Designing a helical minibinder against MGME1

The site on MGME1 (UniProt Q9BQP7) poses a problem of mixed chemistry. Its largely helical surface sets hydrophobic side chains among lysines, arginines, glutamines and a glutamate, so a binder must cover greasy patches without leaving buried polar groups unpaired.

Target sequence: VPQNWFPIFNPERSDKPNASDPSVPLKIPLQRNVIPSVTRVLQQTMTKQQVFLLERWKQRMILELGEDGFKEYTSNVFLQGKRFHEALESILSPQETLKERDENLLKSGYIESVQHILKDVSGVRALESAVQHETLNYIGLLDCVAEYQGKLCVIDWKTSEKPKPFIQSTFDNPLQVVAYMGAMNHDTNYSFQVQCGLIVVAYKDGSPAHPHFMDAELCSQYWTKWLLRLEEYTEKKKNQ

The starting binder has 103 residues: SERIKRLEELAKEILRLVEELEKITDDPYVLYLLDMAELLAEFALDAAKEGDLEEAEELLKWAIEYLEEAVEIVKKLGVSPEIIERLERVLEEAKRTLEELRK

Predicted starting complex, target first:
């Protein structure tokens, strides 16, 4: 039970975007600052066992690929993830998807994997947009806010090919979503709030992605777990 | 014990180096290396406080290895030679301190 509980939803905010909302999705720039990001909090509150498992996985990969092969593999995974998110932003952006589309960017198995999900996504309100929780003092960069099957969601896109050296991302995906949601709902750059989440796990081979929908009740349950991780992070840094 | 205090001092020096490196790059792979080094140094502090000095030393060795890779990549990113020289000096001092502790 967190000592400093704070609500995930803001009762003073509408869950319906304003009629005067811009036709272009919001993209608030991420600012460097001294407060931690969601991903840093989650990474830095990994248990010793999780860190040990990551190191063991790393050593197995090095045994198979060699040290240089592992560095190249890891760099390619980061590049593929980056390209996946760039492609999704391009696909979901109304203003630039047809003019400056790199066909190789769109030929990813990950993009094929999410096609059936994208058919149910509409009303995009934010893409690759910064959020800040000024009271709890954390920041994030959310992937997407849009309607999924009629429900306005914070949507987080995940690739499901190693590295599972980010084991925290398979355990922590719901925490990441609710942390972004809570920050957005209390961020003055946004005039509306979101009460649902969606995690979409895409596959390199193009197999149909798996959606995981999170209603408001489930989001509230994971929000409590996120607050505990943030508390742990904060306490850890006081002792430095 | 003096050994525990020296291990704790080394871990804190590693954490300061991590913080410094985080300010000079946005490279995602370097940031991953720094996160791992930070975690390992923090676990080493815990191990040292519990008296498990062999575990603390091993964790610090791994943290330094992550930092070595991070500094090498930062050199290729075109960071100021003065900053690189300072970073390398701090890293070499950390490595020397760890070697002395293992004796």
């Amino acid at each position: 039970v967190p000592q400093n509980w704070f609500p995930i939803f803001n009762p003073e905010r509408s869950d319906k975007p304003n009629a005067s909302d811009p036709s272009v999705p919001l993209k608030i720039p991420l600012q460097r600052n001294v407060i931690p990001s969601v991903t840093r909090v989650l990474q830095q509150t990994m248990t010793k066992q999780q860190v040990f498992l990551l190191e063991r996985w790393k050593q197995r990969m090095i045994l198979e690929l060699g040290e240089d092969g592992f560095k190249e593999y890891t760099s390619n995974v980061f590049l593929q993830g980056k390209r996946f998110h760039e492609a999704l932003e391009s696909i979901l952006s109304p203003q630039e998807t047809l003019k400056e589309r790199d066909e190789n960017l769109l030929k990813s198995g990950y993009i094929e994997s999410v096609q059936h999900i994208l058919k149910d996504v509409s009303g995009v309100r934010a893409l690759e947009s910064a959020v800040q929780h000024e009271t709890l003092n954390y920041i994030g960069l959310l992937d997407c806010v849009a309607e999924y099957q009629g429900k306005l969601c914070v949507i987080d896109w995940k690739t499901s090919e190693k590295p599972k050296p980010f084991i925290q991302s398979t355990f922590d995906n719901p925490l990441q979503v609710v942390a972004y949601m809570g920050a957005m709902n209390h961020d003055t750059n946004y005039s509306f709030q979101v009460q649902c989440g969606l995690i979409v796990v895409a596959y390199k081979d193009g197999s149909p992605a798996h959606p995981h929908f999170m209603d408001a009740e489930l989001c509230s349950q994971y929000w409590t777990k996120w607050l505990l991780r943030l508390e742990e992070y904060t306490e850890k840094k006081k002792n430095q | 014990s003096e050994r525990i205090k020296r291990l704790e001092e080394l871990a804190k020096e590693i954490l300061r180096l991590v913080e410094e490196l985080e300010k000079i790059t946005d490279d995602p792979y370097v940031l991953y290396l720094l996160d791992m080094a930070e975690l390992l140094a923090e676990f080493a502090l815990d191990a040292a406080k519990e008296g498990d000095l062999e575990e603390a030393e091993e964790l610090l060795k791994w943290a330094i290895e992550y930092l070595e890779e991070a500094v090498e990549i930062v050199k290729k990113l075109g960071v100021s030679p003065e900053i690189i020289e300072r970073l390398e000096r701090v890293l070499e001092e950390a490595k020397r301190t760890l070697e002395e502790l293992r004796k």

Every structure here is modelled, and every effect on binding is a computed judgment of that interface, not a measurement. Each variant makes one or more replacements in the incumbent, the best binder so far, and is compared with it.

1. The first variant combines E22Q in helix 1 with E50R in helix 2. The starting binder has no reliable placement, so neither glutamate has assignable contacts. Predicted affinity rises sharply, and this becomes the incumbent. Q22 grazes target R32 and R40, while R50 lies near the similarly charged target K48. These contacts do not explain the gain, and neither replacement can be credited alone.

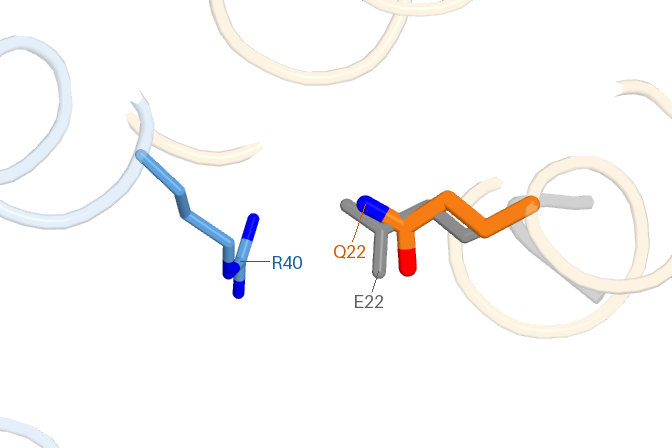
E22Q beside target R40, with the old side chain gray, the new one orange and the target blue. These views use one predicted model apiece and draw its polar contacts as dashes; the text counts only contacts that most of the models share.

2. Q22R is paired with E69I, in helix 3, where the glutamate rests against target K71. The pair is predicted to be harmful and is dropped. I69 still meets K71, but R22 brings positive charge near target R40, and binder K23 loses a backbone hydrogen bond to target R32. Either replacement could be responsible.

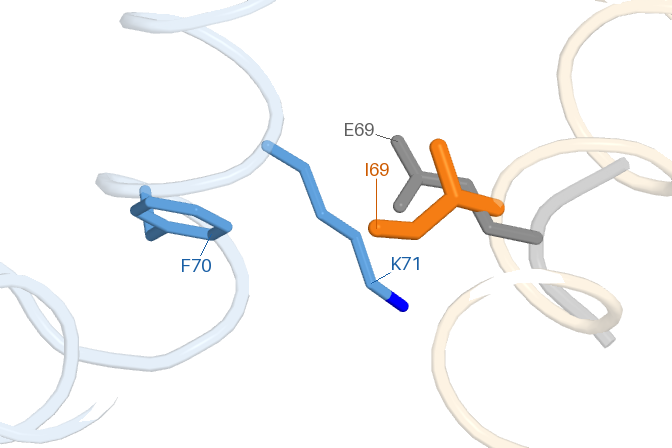
E69I with target F70 and K71.

3. Q22R now accompanies M36I, in helix 2, whose methionine lies against target L54. Predicted affinity falls, and the incumbent stays. I36 only brushes target M46 and L54, suggesting that the shorter, branched side chain lacks methionine's reach, though R22 may contribute.

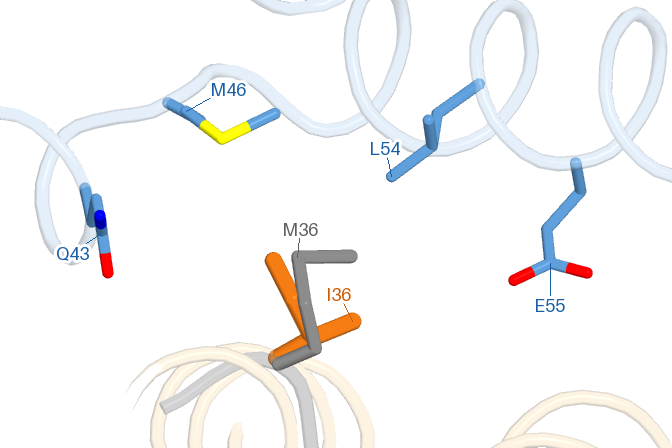
M36I with target Q43, M46, L54 and E55.

4. Q22R comes with E69Y, again replacing the glutamate beside target K71. The combination is predicted to be harmless but no real advance, and is not kept. Y69 lies against K71 and hydrogen-bonds to its backbone. This may offset losses elsewhere, including the contact of binder L39 with target V51.

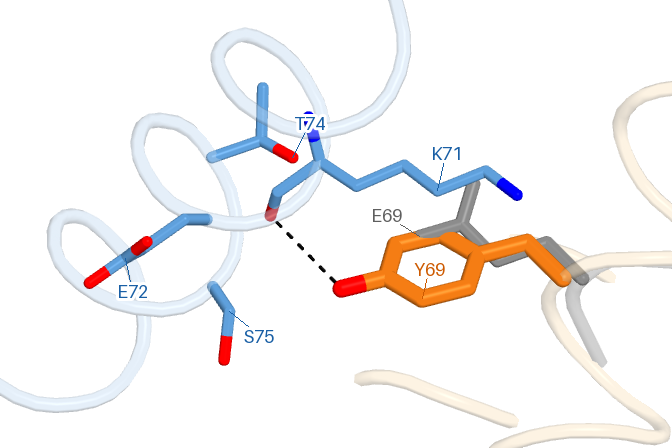
E69Y with target K71, E72, T74 and S75.

5. Q22R is joined by D35E, in helix 2. The aspartate forms a salt bridge with target R40, touches Q43 and has a backbone hydrogen bond with Q44. The variant is predicted to weaken binding greatly and is discarded. E35 keeps all three partners, but binder Y29 loses target S75, and binder M36 loses target L54. In this setting, the extra methylene may shift how the helix sits.

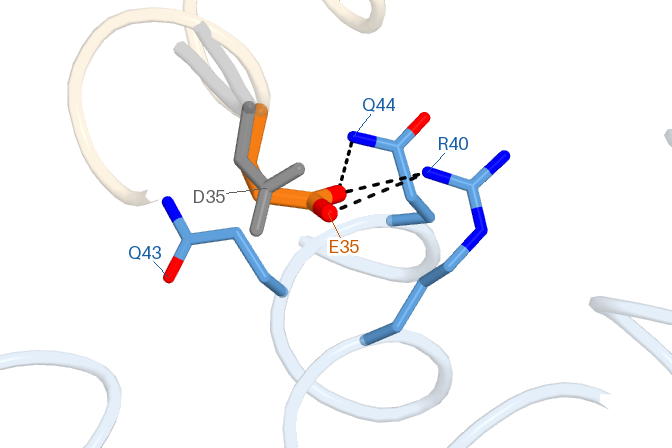
D35E with target R40, Q43 and Q44.

6. Q22R is tried with A47E, at a helix 2 alanine with no consistent target contact. Predicted affinity falls, so neither is retained. E47 forms a salt bridge with target K48, and R22 a backbone hydrogen bond with target R32. However, binder D35 and E38 lose their packing against target Q43 and Q44, which may outweigh the new bonds.

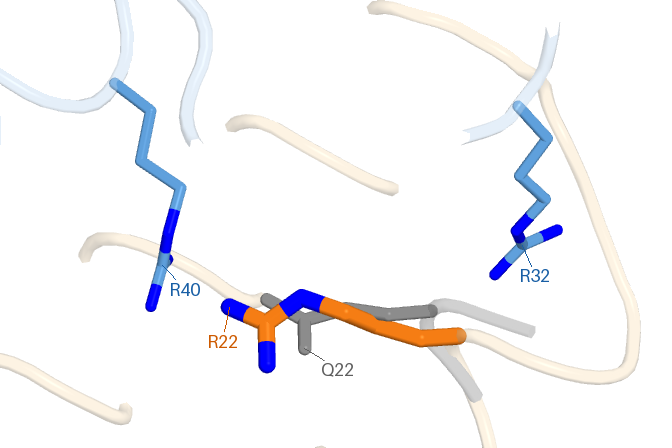
Q22R with target R32 and R40.

7. Q22R, E69W and I73E are made together. Of the old helix 3 residues, E69 touches target K71 and I73 has no regular partner. The trio is predicted to be slightly helpful and becomes the incumbent. W69 spreads across target F70, K71 and T74, R22 makes a backbone hydrogen bond with target R32, and E73 finds no partner. The broad indole ring plausibly supplies the gain, though it is not tested alone.

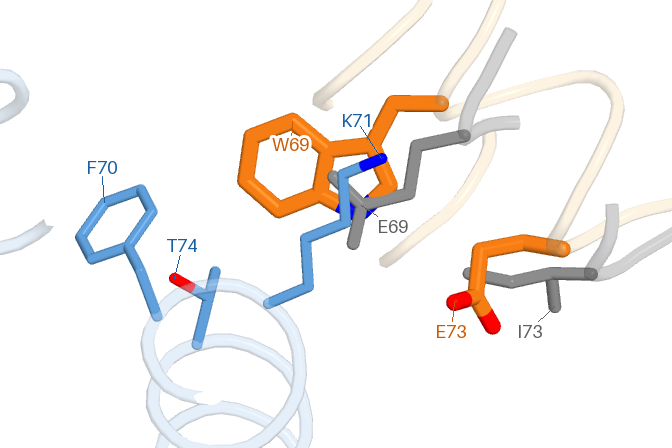
E69W and I73E with target F70, K71 and T74.

8. M36Q, L39H and E42Q all alter helix 2. M36 touches target L54, L39 meets target M46 and V51, and E42 forms salt bridges with target K236 and K237 and a hydrogen bond with Q240. Together the replacements are predicted to weaken binding, and they are dropped. Q36 hydrogen-bonds to target Q43, and H39 to the target backbone, but Q42 keeps only the bond to Q240. The new hydrogen bonds probably fail to repay the lost salt bridges and the cost of taking polar groups out of water.

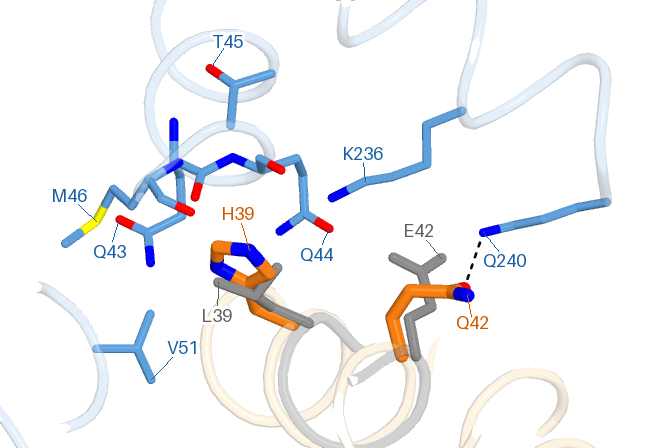
L39H and E42Q with target Q43, Q44, M46, V51, K236 and Q240.

9. E58Q and E73Q neutralize two helix 3 glutamates, neither in lasting contact with the target. Predicted affinity is essentially unchanged, and the incumbent stands. The glutamines also lack partners, which probably explains the indifference, despite some shifted contacts elsewhere.

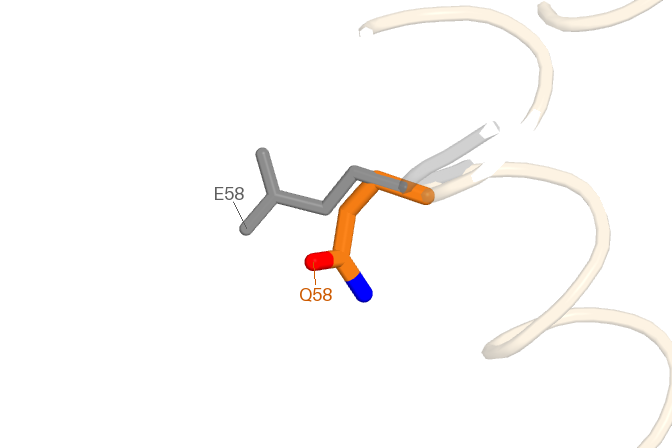
E58Q, with no target residue near enough to draw.

10. E58Q returns alongside L39M, replacing the leucine that sits against target M46 and V51. This variant is predicted to be slightly harmful and is set aside. M39 keeps both partners and adds target Q44, while binder F43 loses target T47. Since position 58 makes no steady contact, the likelier cause is that flexible methionine fits less well than leucine.

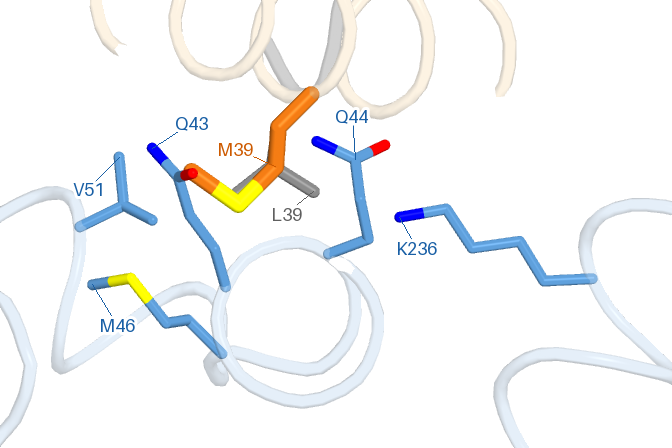
L39M with target Q43, Q44, M46, V51 and K236.

11. P28S and Y32R, in helix 2, are combined with E58Q. The proline skims target F78, and the tyrosine lies against it. Predicted affinity rises slightly, and all three are carried forward. S28 still only skims F78, whereas binder R32 reaches both target F78 and F166. Arginine can lay its flat, charged end against aromatic rings, a possible source of the gain, although its contribution is not isolated.

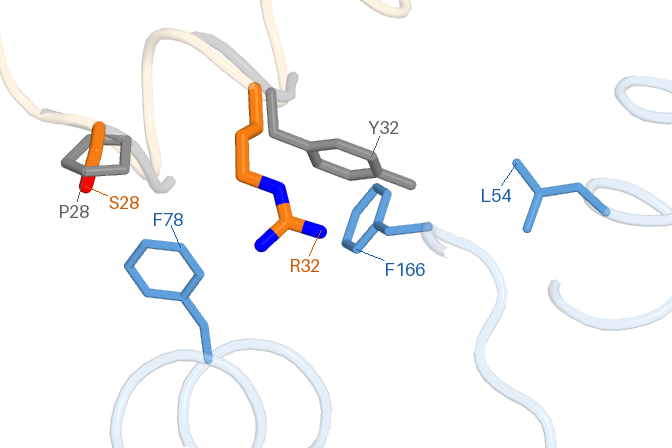
Y32R and P28S with target L54, F78 and F166.

12. E38D shortens a helix 2 glutamate that bridges target R40 and K237, and Y66E replaces a helix 3 tyrosine hydrogen-bonded to target E55. The pair is predicted to be harmful, leaving the incumbent in place. D38 keeps R40 but loses K237. E66 gains a salt bridge with target K58 yet sits near the negative target E55. Lost reach and charge repulsion may both matter.

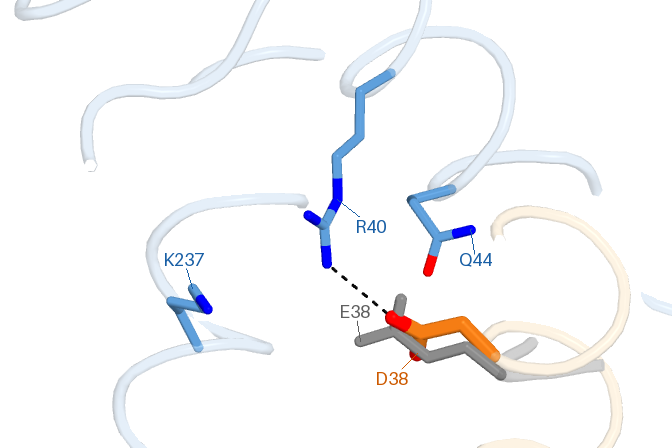
E38D with target R40, Q44 and K237.

13. D35Y alone replaces the aspartate that pairs with target R40 and has backbone hydrogen bonds with Q43 and Q44. Predicted affinity falls, and aspartate stays. Y35 leans on R40 and Q43 and keeps the Q44 bond, but the salt bridge and the Q43 bond disappear. Ring packing seems a poor substitute for an acid here.

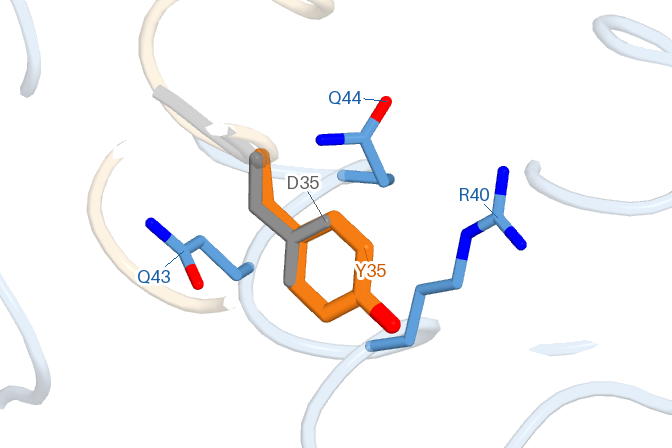
D35Y with target R40, Q43 and Q44.

14. S28P, R32Q and D35E are combined. In the incumbent, S28 grazes target F78, binder R32 meets target F78 and F166, and D35 pairs with target R40. The set is predicted to be harmless, without displacing the incumbent. P28 still grazes F78, Q32 retains only F166, and E35 keeps the salt bridge and adds a hydrogen bond to target Q44. The contrast with variant 5 suggests that the effect of D35E depends on the surrounding sequence.

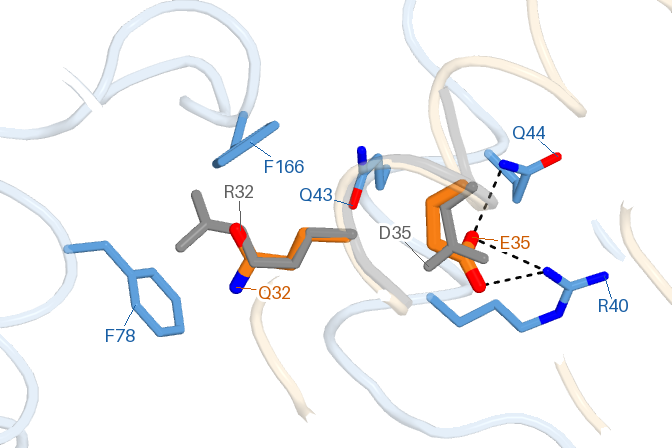
D35E and R32Q with target R40, Q43, Q44, F78 and F166.

The best design overall is variant 11, predicted to bind far more strongly than the start. It differs from the start by E22R, P28S, Y32R, E50R, E58Q, E69W and I73E.

Final sequence: SERIKRLEELAKEILRLVEELRKITDDSYVLRLLDMAELLAEFALDAAKRGDLEEAEQLLKWAIEYLEWAVEEVKKLGVSPEIIERLERVLEEAKRTLEELRK

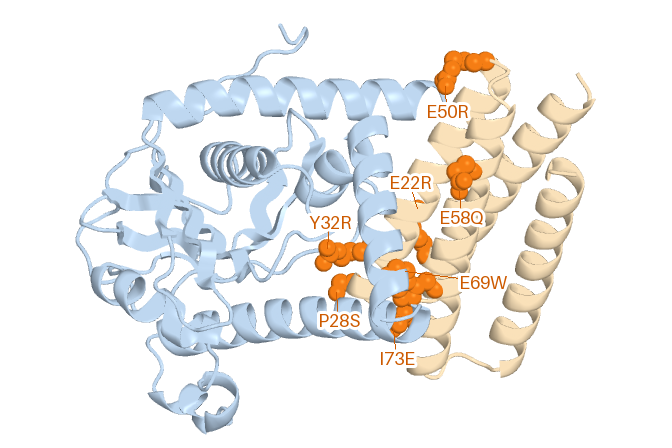
The final complex, with the target pale blue, the binder pale orange and side chains that differ from the start as orange spheres.

The predictions favor a binder whose helix 2 presents acids to the target's basic residues: D35 to R40, E38 to R40 and K237, and E42 to K236 and K237. Beside these belong hydrophobic side chains, with M36 on target L54, L39 on target M46 and V51, and F43 on target T47, K48 and V51. Binder Y29 and R32 offer flat groups around target F78.

On helix 3, the favored design places L59 and W62 against target F52, a hydrogen-bonding Y66 by target E55, and a large aromatic at 69 across target F70, K71 and T74. Binder E55 and E72 pair with target K48 and K71, respectively. The largest predicted gain comes from replacing the glutamates at binder positions 22 and 50 together, for reasons the contacts leave open.

The predictions disfavor tyrosine at binder position 35 and make glutamate there a risk. With less certainty, because these replacements come in groups, they also argue against isoleucine at 36 or 69, polar residues at 36 and 39, a shorter acid at 38, a neutral residue at 42, and acids at 47 or 66.